The target is a Fido domain-containing protein from Oscillatoriales.

Target sequence: MAIFTTFLLTFNTFVDRLIALHHQHKQRNILPEIEAAWLHHRFTQIHPFQDGNGRLARCLASLIFIQAGWFPLAVTRDDRAVYIHASEQADRGDLSWLVKLFAKKALPTLLLYRL

Starting minibinder sequence: NDYSLYYYAVFFAADPEDENVKKLYKFLKELMGEKIFDEVKSIYKKYKAKLGKEKREKFLNLFDENIEKGNYDELEKIKSVKDIKKFFDKLIKN

The two are predicted to dock like this:
């Protein structure tokens, strides 16, 4: 009961912060791969669902890329080992590995500008 | 941005009655704008009963599989809200 209630309260705060960060992205020129990595990490850390948290976290990160005018973020099968390592490093307080992976995934978009 | 419509469909299909998914609706409205959000939501509500759990899971598995393979063909087909309807029609038929 208490653990479930804490989950819901934390998730509500997260959504409000998500909206605030989205607005700040426009104002402060925050790099999309940094915002996406932060969003992904916080979502998986909060772990609000029993199943599908990884899918939804990647989905939210991809929406940040799309809002920046970029091609959607895609963590493919070839990325899996790096992605798992990056997620573990983020859990230890080092987000840089996840940011680097997401930046790498953005590179095709940056080389091939979409109108 | 046609790609975002596909990802919004994923959120609706994941667990449409889940309380945490509903809380994300506030964020989705910020990304899509209220008009587009209401249109996509309205479309999904019409298809919700017809899709059922099995076809929702099929959609989510196809989404995962395509992303893992780097296959963007379905994403590239989504140009407008009308394409969301066509996609759901295909799922119901199969």
């Amino acid at each position: 009961m208490a653990i479930f209630t804490t989950f819901l309260l934390t998730f509500n705060t997260f959504v409000d912060r998500l909206i605030a960060l989205h607005h700040q992205h426009k104002q402060r020129n925050i790099l999309p791969e940094i915002e996406a990595a932060w969003l992904h990490h916080r979502f998986t850390q909060i772990h609000p669902f029993q199943d599908g948290n990884g899918r939804l976290a990647r989905c939210l990160a991809s929406l940040i890329f799309i809002q920046a005018g970029w091609f959607p973020l895609a963590v493919t099968r070839d990325d899996r080992a790096v992605y798992i390592h990056a997620s573990e490093q983020a859990d230890r307080g080092d987000l840089s590995w996840l940011v680097k992976l997401f930046a790498k995934k953005a590179l095709p978009t940056l080389l091939l500008y979409r109108l | 941005n046609d790609y975002s419509l596909y990802y919004y469909a994923v959120f609706f299909a994941a667990d449409p009655e889940d309380e945490n998914v509903k809380k994300l609706y506030k964020f989705l409205k910020e990304l899509m704008g209220e008009k587009i959000f209401d249109e996509v939501k309205s479309i999904y509500k019409k298809y919700k009963a017809k899709l059922g759990k099995e076809k929702r899971e099929k959609f989510l598995n196809l989404f995962d599989e395509n992303i893992e393979k780097g296959n963007y063909d379905e994403l590239e087909k989504i140009k407008s809200v009308k394409d969301i309807k066509k996609f759901f029609d295909k799922l119901i038929k199969n």

All structures and binding outcomes here are computed predictions, and none comes from an experiment.

## Variant 1

Q: Binder A14, in helix 1, only grazes target L56. What does A14->K do?

A: Predicted binding is essentially unchanged, and the starting design remains the running best. The lysine lies against target F49 and L56 and forms a salt bridge and a backbone hydrogen bond with target D51. Meanwhile, binder Y3 loses its contacts and Y6 takes over some of them. The cost of shedding water from the charged groups may cancel the benefit of pairing them.

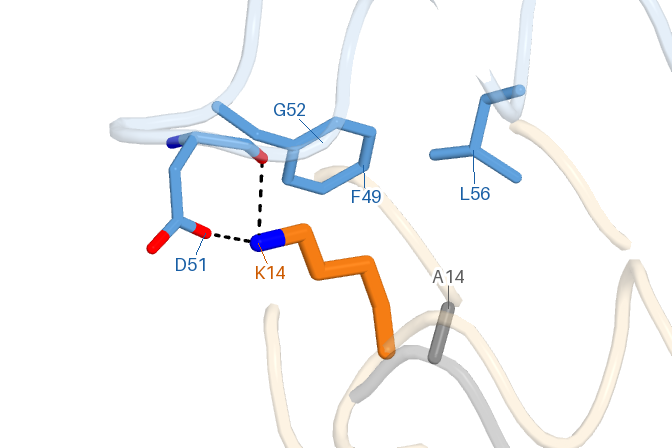
A14->K near target F49, D51, G52 and L56, with the old side chain gray, the new one orange and the target residues blue. Only one of the repeated predictions is pictured each time, with dashes for its possible hydrogen bonds; the discussion ignores those that don't recur across predictions.

## Variant 2

Q: Binder S4 brushes target L63 and I66, binder L24 rests on target F11, and binder L60 lies against target R55. How do S4->N, L24->A and L60->E fare together?

A: Predicted binding is far weaker, and the mutations are dropped. The variant has no reliable placement on the target, so its contacts cannot be read. Shortening L24 could leave a hydrophobic gap, but any of the three may be responsible.

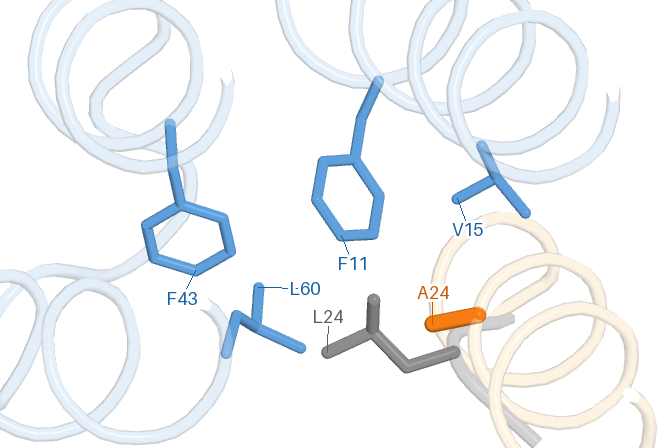
L24->A, overlaid on the earlier design's pose, with target F11, V15, F43 and L60.

## Variant 3

Q: Binder A14 grazes target L56, binder V21 meets target F49, and binder E30 touches target I19 while hydrogen-bonding to H23. What follows from A14->M, V21->I and E30->I?

A: This variant comes out ahead in the prediction and becomes the running best. Binder M14 reaches target G52, R55 and L56, I21 keeps target F49, and I30 keeps target I19 without the hydrogen bond. Binder L24 also gains target F43. Burying more nonpolar surface plausibly helps, though no single mutation can take the credit.

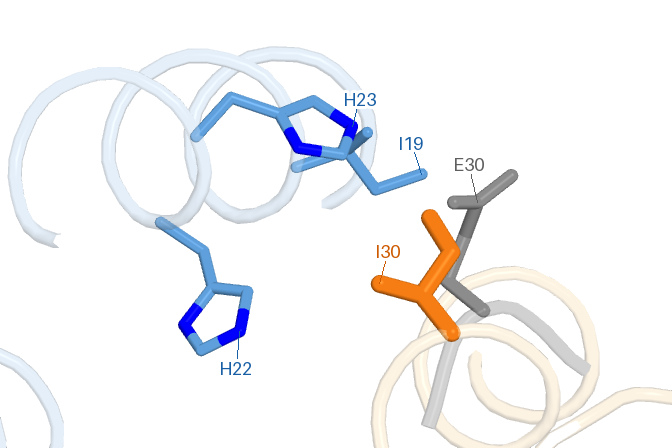
E30->I with target I19, H22 and H23.

## Variant 4

Q: In helix 5, binder L75 leans on target P72. What happens with L75->Q?

A: The mutation is predicted to be harmless but no help, and is not kept. The glutamine only skims target F71 and P72, and binder Y7 loses its hydrogen bond to target S62. The leucine's contact seems to contribute little.

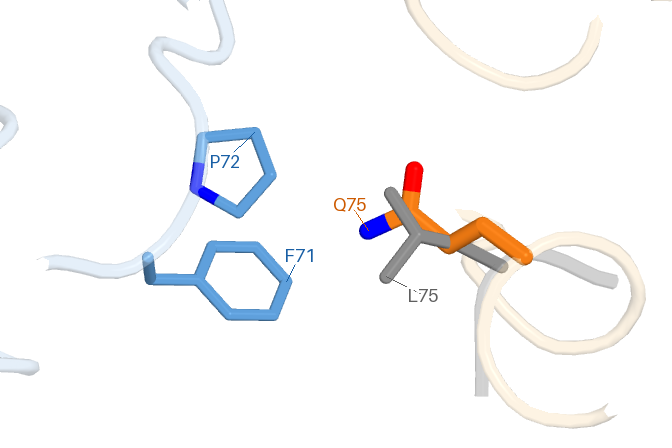
L75->Q beside target F71 and P72.

## Variant 5

Q: Binder I30 sits on target I19, and binder L75 on target P72. What about I30->T with L75->I?

A: The modelled interaction holds level, so the running best stands. Threonine, branched like isoleucine, still reaches target I19, while binder I75 makes no lasting contact. Position 75 again looks peripheral.

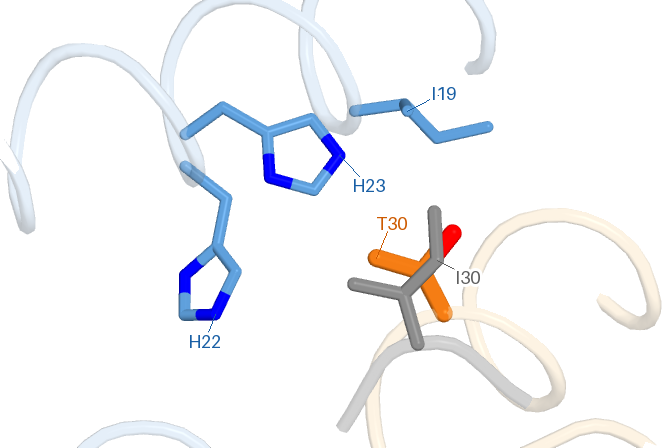
I30->T with target I19, H22 and H23.

## Variant 6

Q: Binder K23 touches target F11 and N12, and binder I30 touches target I19. Binder E68 holds target R77 by a salt bridge and a bond between backbones. What do K23->W, I30->L and E68->L bring?

A: The modelled interaction gets weaker, and none is retained. Binder W23 touches only target F11, while L30 spreads across target I19, H22 and H23. Binder L68 keeps the backbone bond and lies against target R77 but cannot pair with its charge. The lost salt bridge or the tryptophan's bulk could explain the decline.

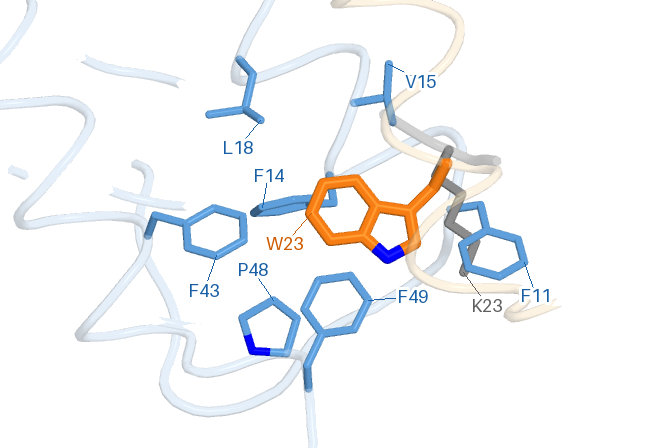
K23->W among target F11, F14, V15, L18, F43, P48 and F49.

## Variant 7

Q: Binder S4 brushes target L63 and I66, while binder K26 forms a salt bridge with target D16 and touches I19. What is the effect of S4->K and K26->V?

A: Predicted binding hardly moves, and the running best stays. Binder K4 finds no steady partner, and V26 keeps only target I19. The bridge to target D16 appears dispensable here, perhaps because water competes for both charges.

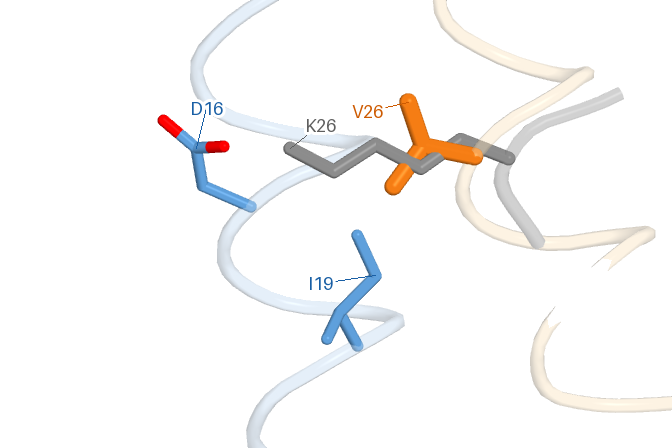
K26->V near target D16 and I19.

## Variant 8

Q: Binder D18, in a loop, touches target F49, and binder L31 nestles against target H22, L63 and Q67. How do D18->L and L31->S compare?

A: The prediction is about even, so neither is carried forward. Binder L18 loses contact, while S31 keeps target H22 and hydrogen-bonds to Q67 through the backbone. Neighboring binder M32 picks up target L63 and Q67, which may compensate for the smaller side chain.

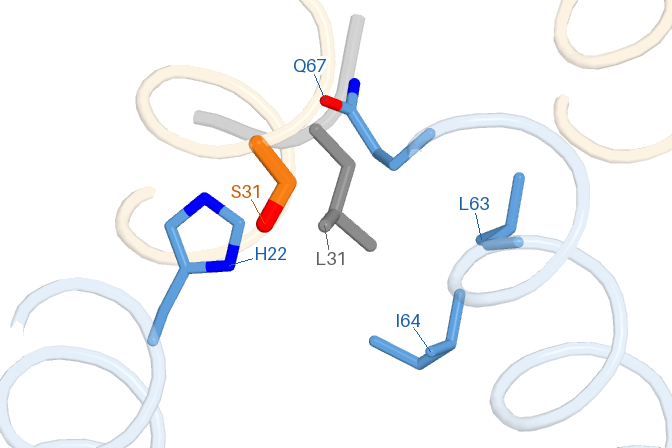
L31->S with target H22, L63, I64 and Q67.

## Variant 9

Q: Binder F27 contacts target L18, I19, H22, L39 and L60. Binder L60 meets target R55, and binder Y72 covers target F71 and A74. What comes of F27->S, L60->R and Y72->W?

A: The variant falls far behind in the prediction and is discarded. Binder S27 retains only target L18 and I19, R60 puts a positive charge beside target R55, and W72 lies on target P72 and A74. Binder K26 also loses its contacts. An emptied hydrophobic pocket and charge repulsion are both likely causes, but their shares are unknown.

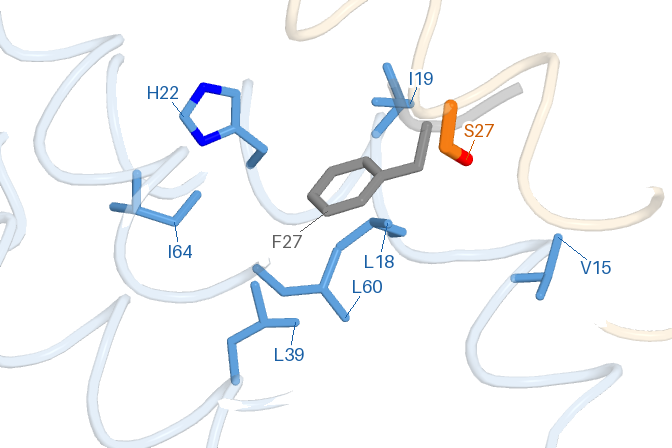
F27->S amid target V15, L18, I19, H22, L39, L60 and I64.

## Variant 10

Q: Binder K26 pairs with target D16 and touches I19, and binder D64 forms a salt bridge with target R55. What do K26->Y and D64->M do?

A: Together they are predicted to be harmful, and the running best is unchanged. Binder Y26 has no stable contact, and M64 lies against target R55 without a charge to offer. The binder shifts, with Y6 replacing Y3 near target I66 and P72. Since variant 7 tolerates losing the D16 bridge, the R55 bridge is the likelier loss to matter, though the tyrosine may also fit poorly.

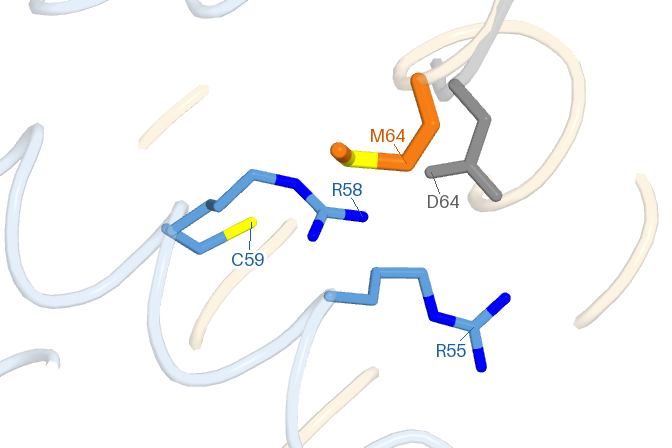
D64->M with target R55, R58 and C59.

## Variant 11

Q: Binder Y72, in helix 5, rests on target F71 and A74. What does removing its hydroxyl through Y72->F do?

A: This mutation is predicted to be helpful and joins the running best. The phenylalanine keeps both partners, while binder V10 loses touch with target R55 and C59. The contacts do not explain the gain, but a plain ring may suit this nonpolar patch better than one with a hydroxyl to satisfy.

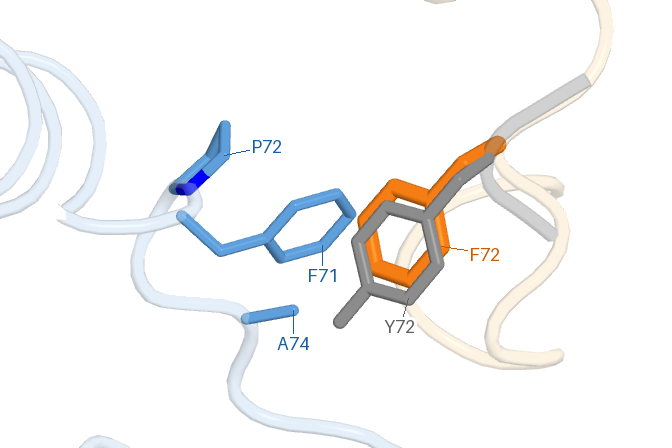
Y72->F against target F71, P72 and A74.

## Variant 12

Q: Binder I30 lies on target I19, and binder G70, in a loop, is just within reach of target T76. How do I30->N and G70->F turn out?

A: The modelled interaction gets much weaker, and both are left behind. Binder N30 keeps target I19 and hydrogen-bonds to H23, while F70 meets target A74 and binder L75 loses target P72. Position 30 accepts polar threonine in variant 5, so suspicion leans toward position 70, where the loop may need glycine's flexibility. Neither mutation is tested alone.

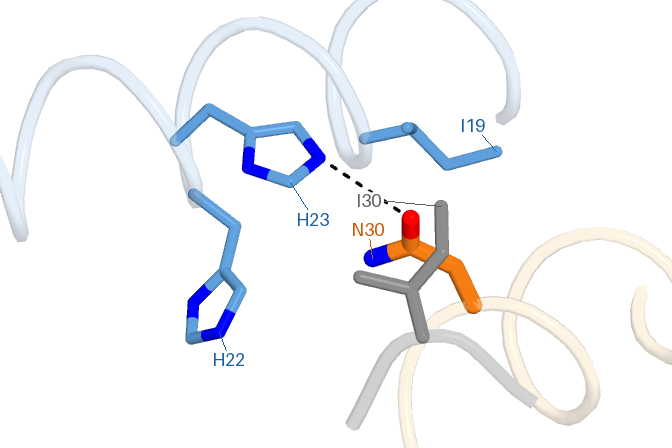
I30->N with target I19, H22 and H23.

## Variant 13

Q: Binder D64 forms a salt bridge with target R55, and binder E68 has both a salt bridge and a backbone bond with target R77. What results from D64->W and E68->Q?

A: Predicted binding is weaker, so the running best keeps both acids. Binder W64 lies on target R55 and C59, while binder L60 loses target R55. Binder Q68 keeps the backbone bond and adds another hydrogen bond to target R77. These neutral contacts apparently cannot replace the charge pairs, consistent with variants 6 and 10.

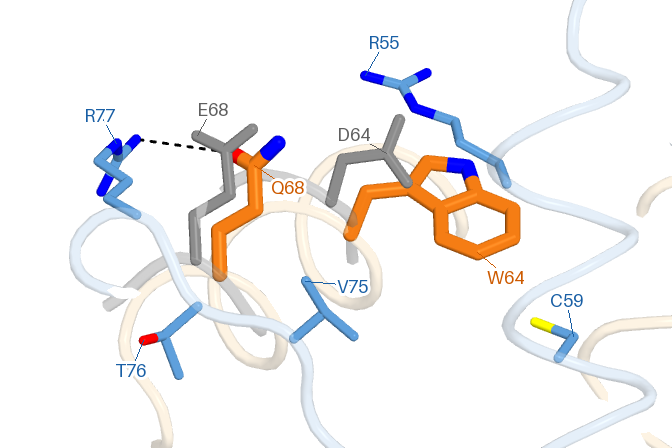
E68->Q and D64->W with target R55, C59, V75, T76 and R77.

## Variant 14

Q: Binder K23 touches target F11 and N12, and binder E76 has only a glancing contact with target F71. What do K23->E and E76->S change?

A: The pair makes little difference to the prediction and is not adopted. Binder E23 keeps both partners, adds target V15 and hydrogen-bonds to N12. Binder S76 loses contact, and binder K26 leaves target I19. Small gains and losses may balance.

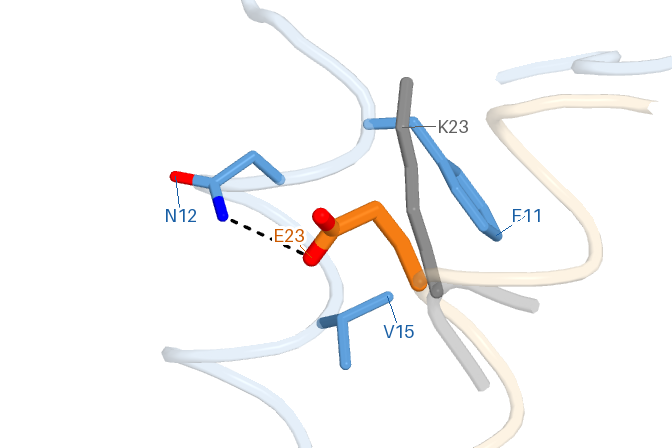
K23->E with target F11, N12 and V15.

## Variant 15

Q: Binder Y8, in helix 1, has no steady target contact in the running best, while binder K23 touches target F11 and N12. How does Y8->A fare alongside K23->E?

A: Predicted binding is stronger, and this becomes the running best. Binder A8 makes no steady contact either, and E23 keeps both partners and again hydrogen-bonds to target N12. Binder I30 gains a backbone hydrogen bond to target Q67, and F72 reaches target P72. Because K23->E brings no gain in variant 14, the alanine may help indirectly, by favoring a helix or removing bulk. Its effect is not isolated, however.

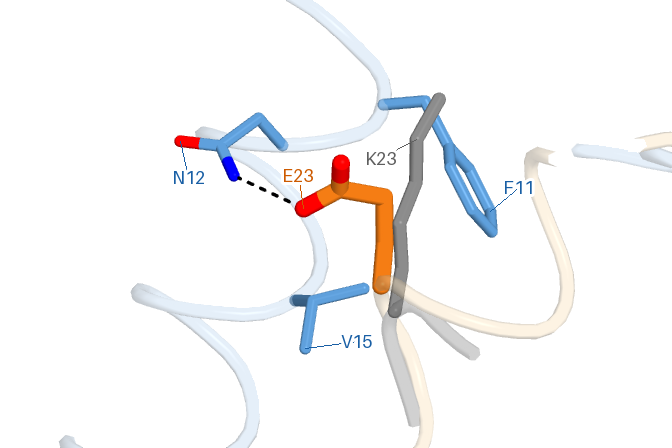
K23->E beside target F11, N12 and V15.

## Variant 16

Q: Binder M14 lies against target R55 and L56. What does M14->I do?

A: The modelled interaction is about as strong as before, and methionine stays. The isoleucine reaches only target L56, which binder I21 now also touches. Binder Y7 and E23 lose their hydrogen bonds to target S62 and N12. Position 14 appears to accept different nonpolar shapes.

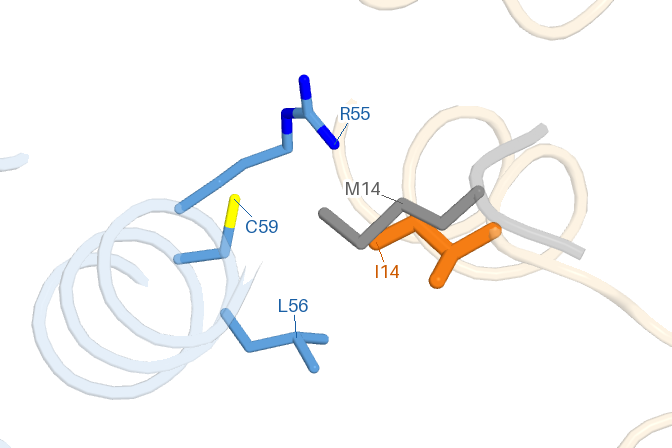
M14->I with target R55, L56 and C59.

## The final design

Variant 15 is the overall best, carrying Y8->A, A14->M, V21->I, K23->E, E30->I and Y72->F. Its predicted binding is far stronger than the starting design's, and its interface is modelled with confidence.

Final sequence: NDYSLYYAAVFFAMDPEDENIKELYKFLKILMGEKIFDEVKSIYKKYKAKLGKEKREKFLNLFDENIEKGNFDELEKIKSVKDIKKFFDKLIKN

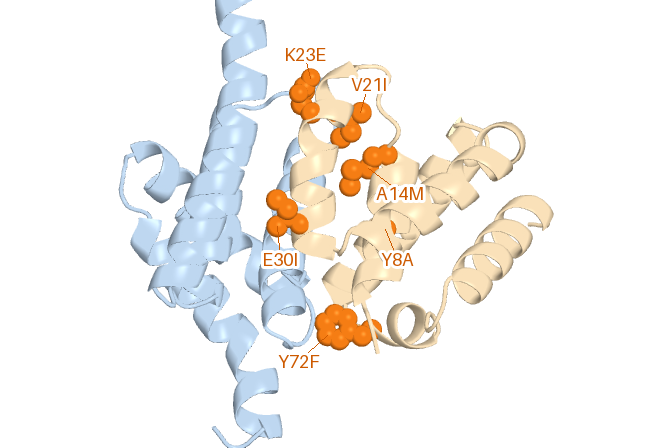
The whole final complex, with the target pale blue, the binder pale orange and the side chains that differ from the start as orange spheres.

## What the target wants

The predictions favor broad nonpolar coverage from binder helices 1 and 2. Binder Y3, Y7 and F11, never mutated here, cover the target from L56 to P72. Binder L24 sits on target F11, F43 and F49, and binder F27 on target L18, I19, H22 and L39. The favored design adds methionine at binder position 14 and isoleucine at 21 and 30, with alanine at 8 and a glutamate at 23 that bonds to target N12. At binder position 72, by target A74, phenylalanine is preferred to tyrosine.

The predictions also favor acids at binder positions 64 and 68, facing target R55 and the R77/R80 pair. Binder positions 18, 31, 75 and 76 look more forgiving.

The mutations to avoid are inferred from variants that change several residues at once. They include shrinking binder L24 or F27, placing a charge at binder position 60, neutralizing the two acids and putting a bulky residue in place of binder G70. An added hydrogen bond or salt bridge does not by itself ensure stronger predicted binding.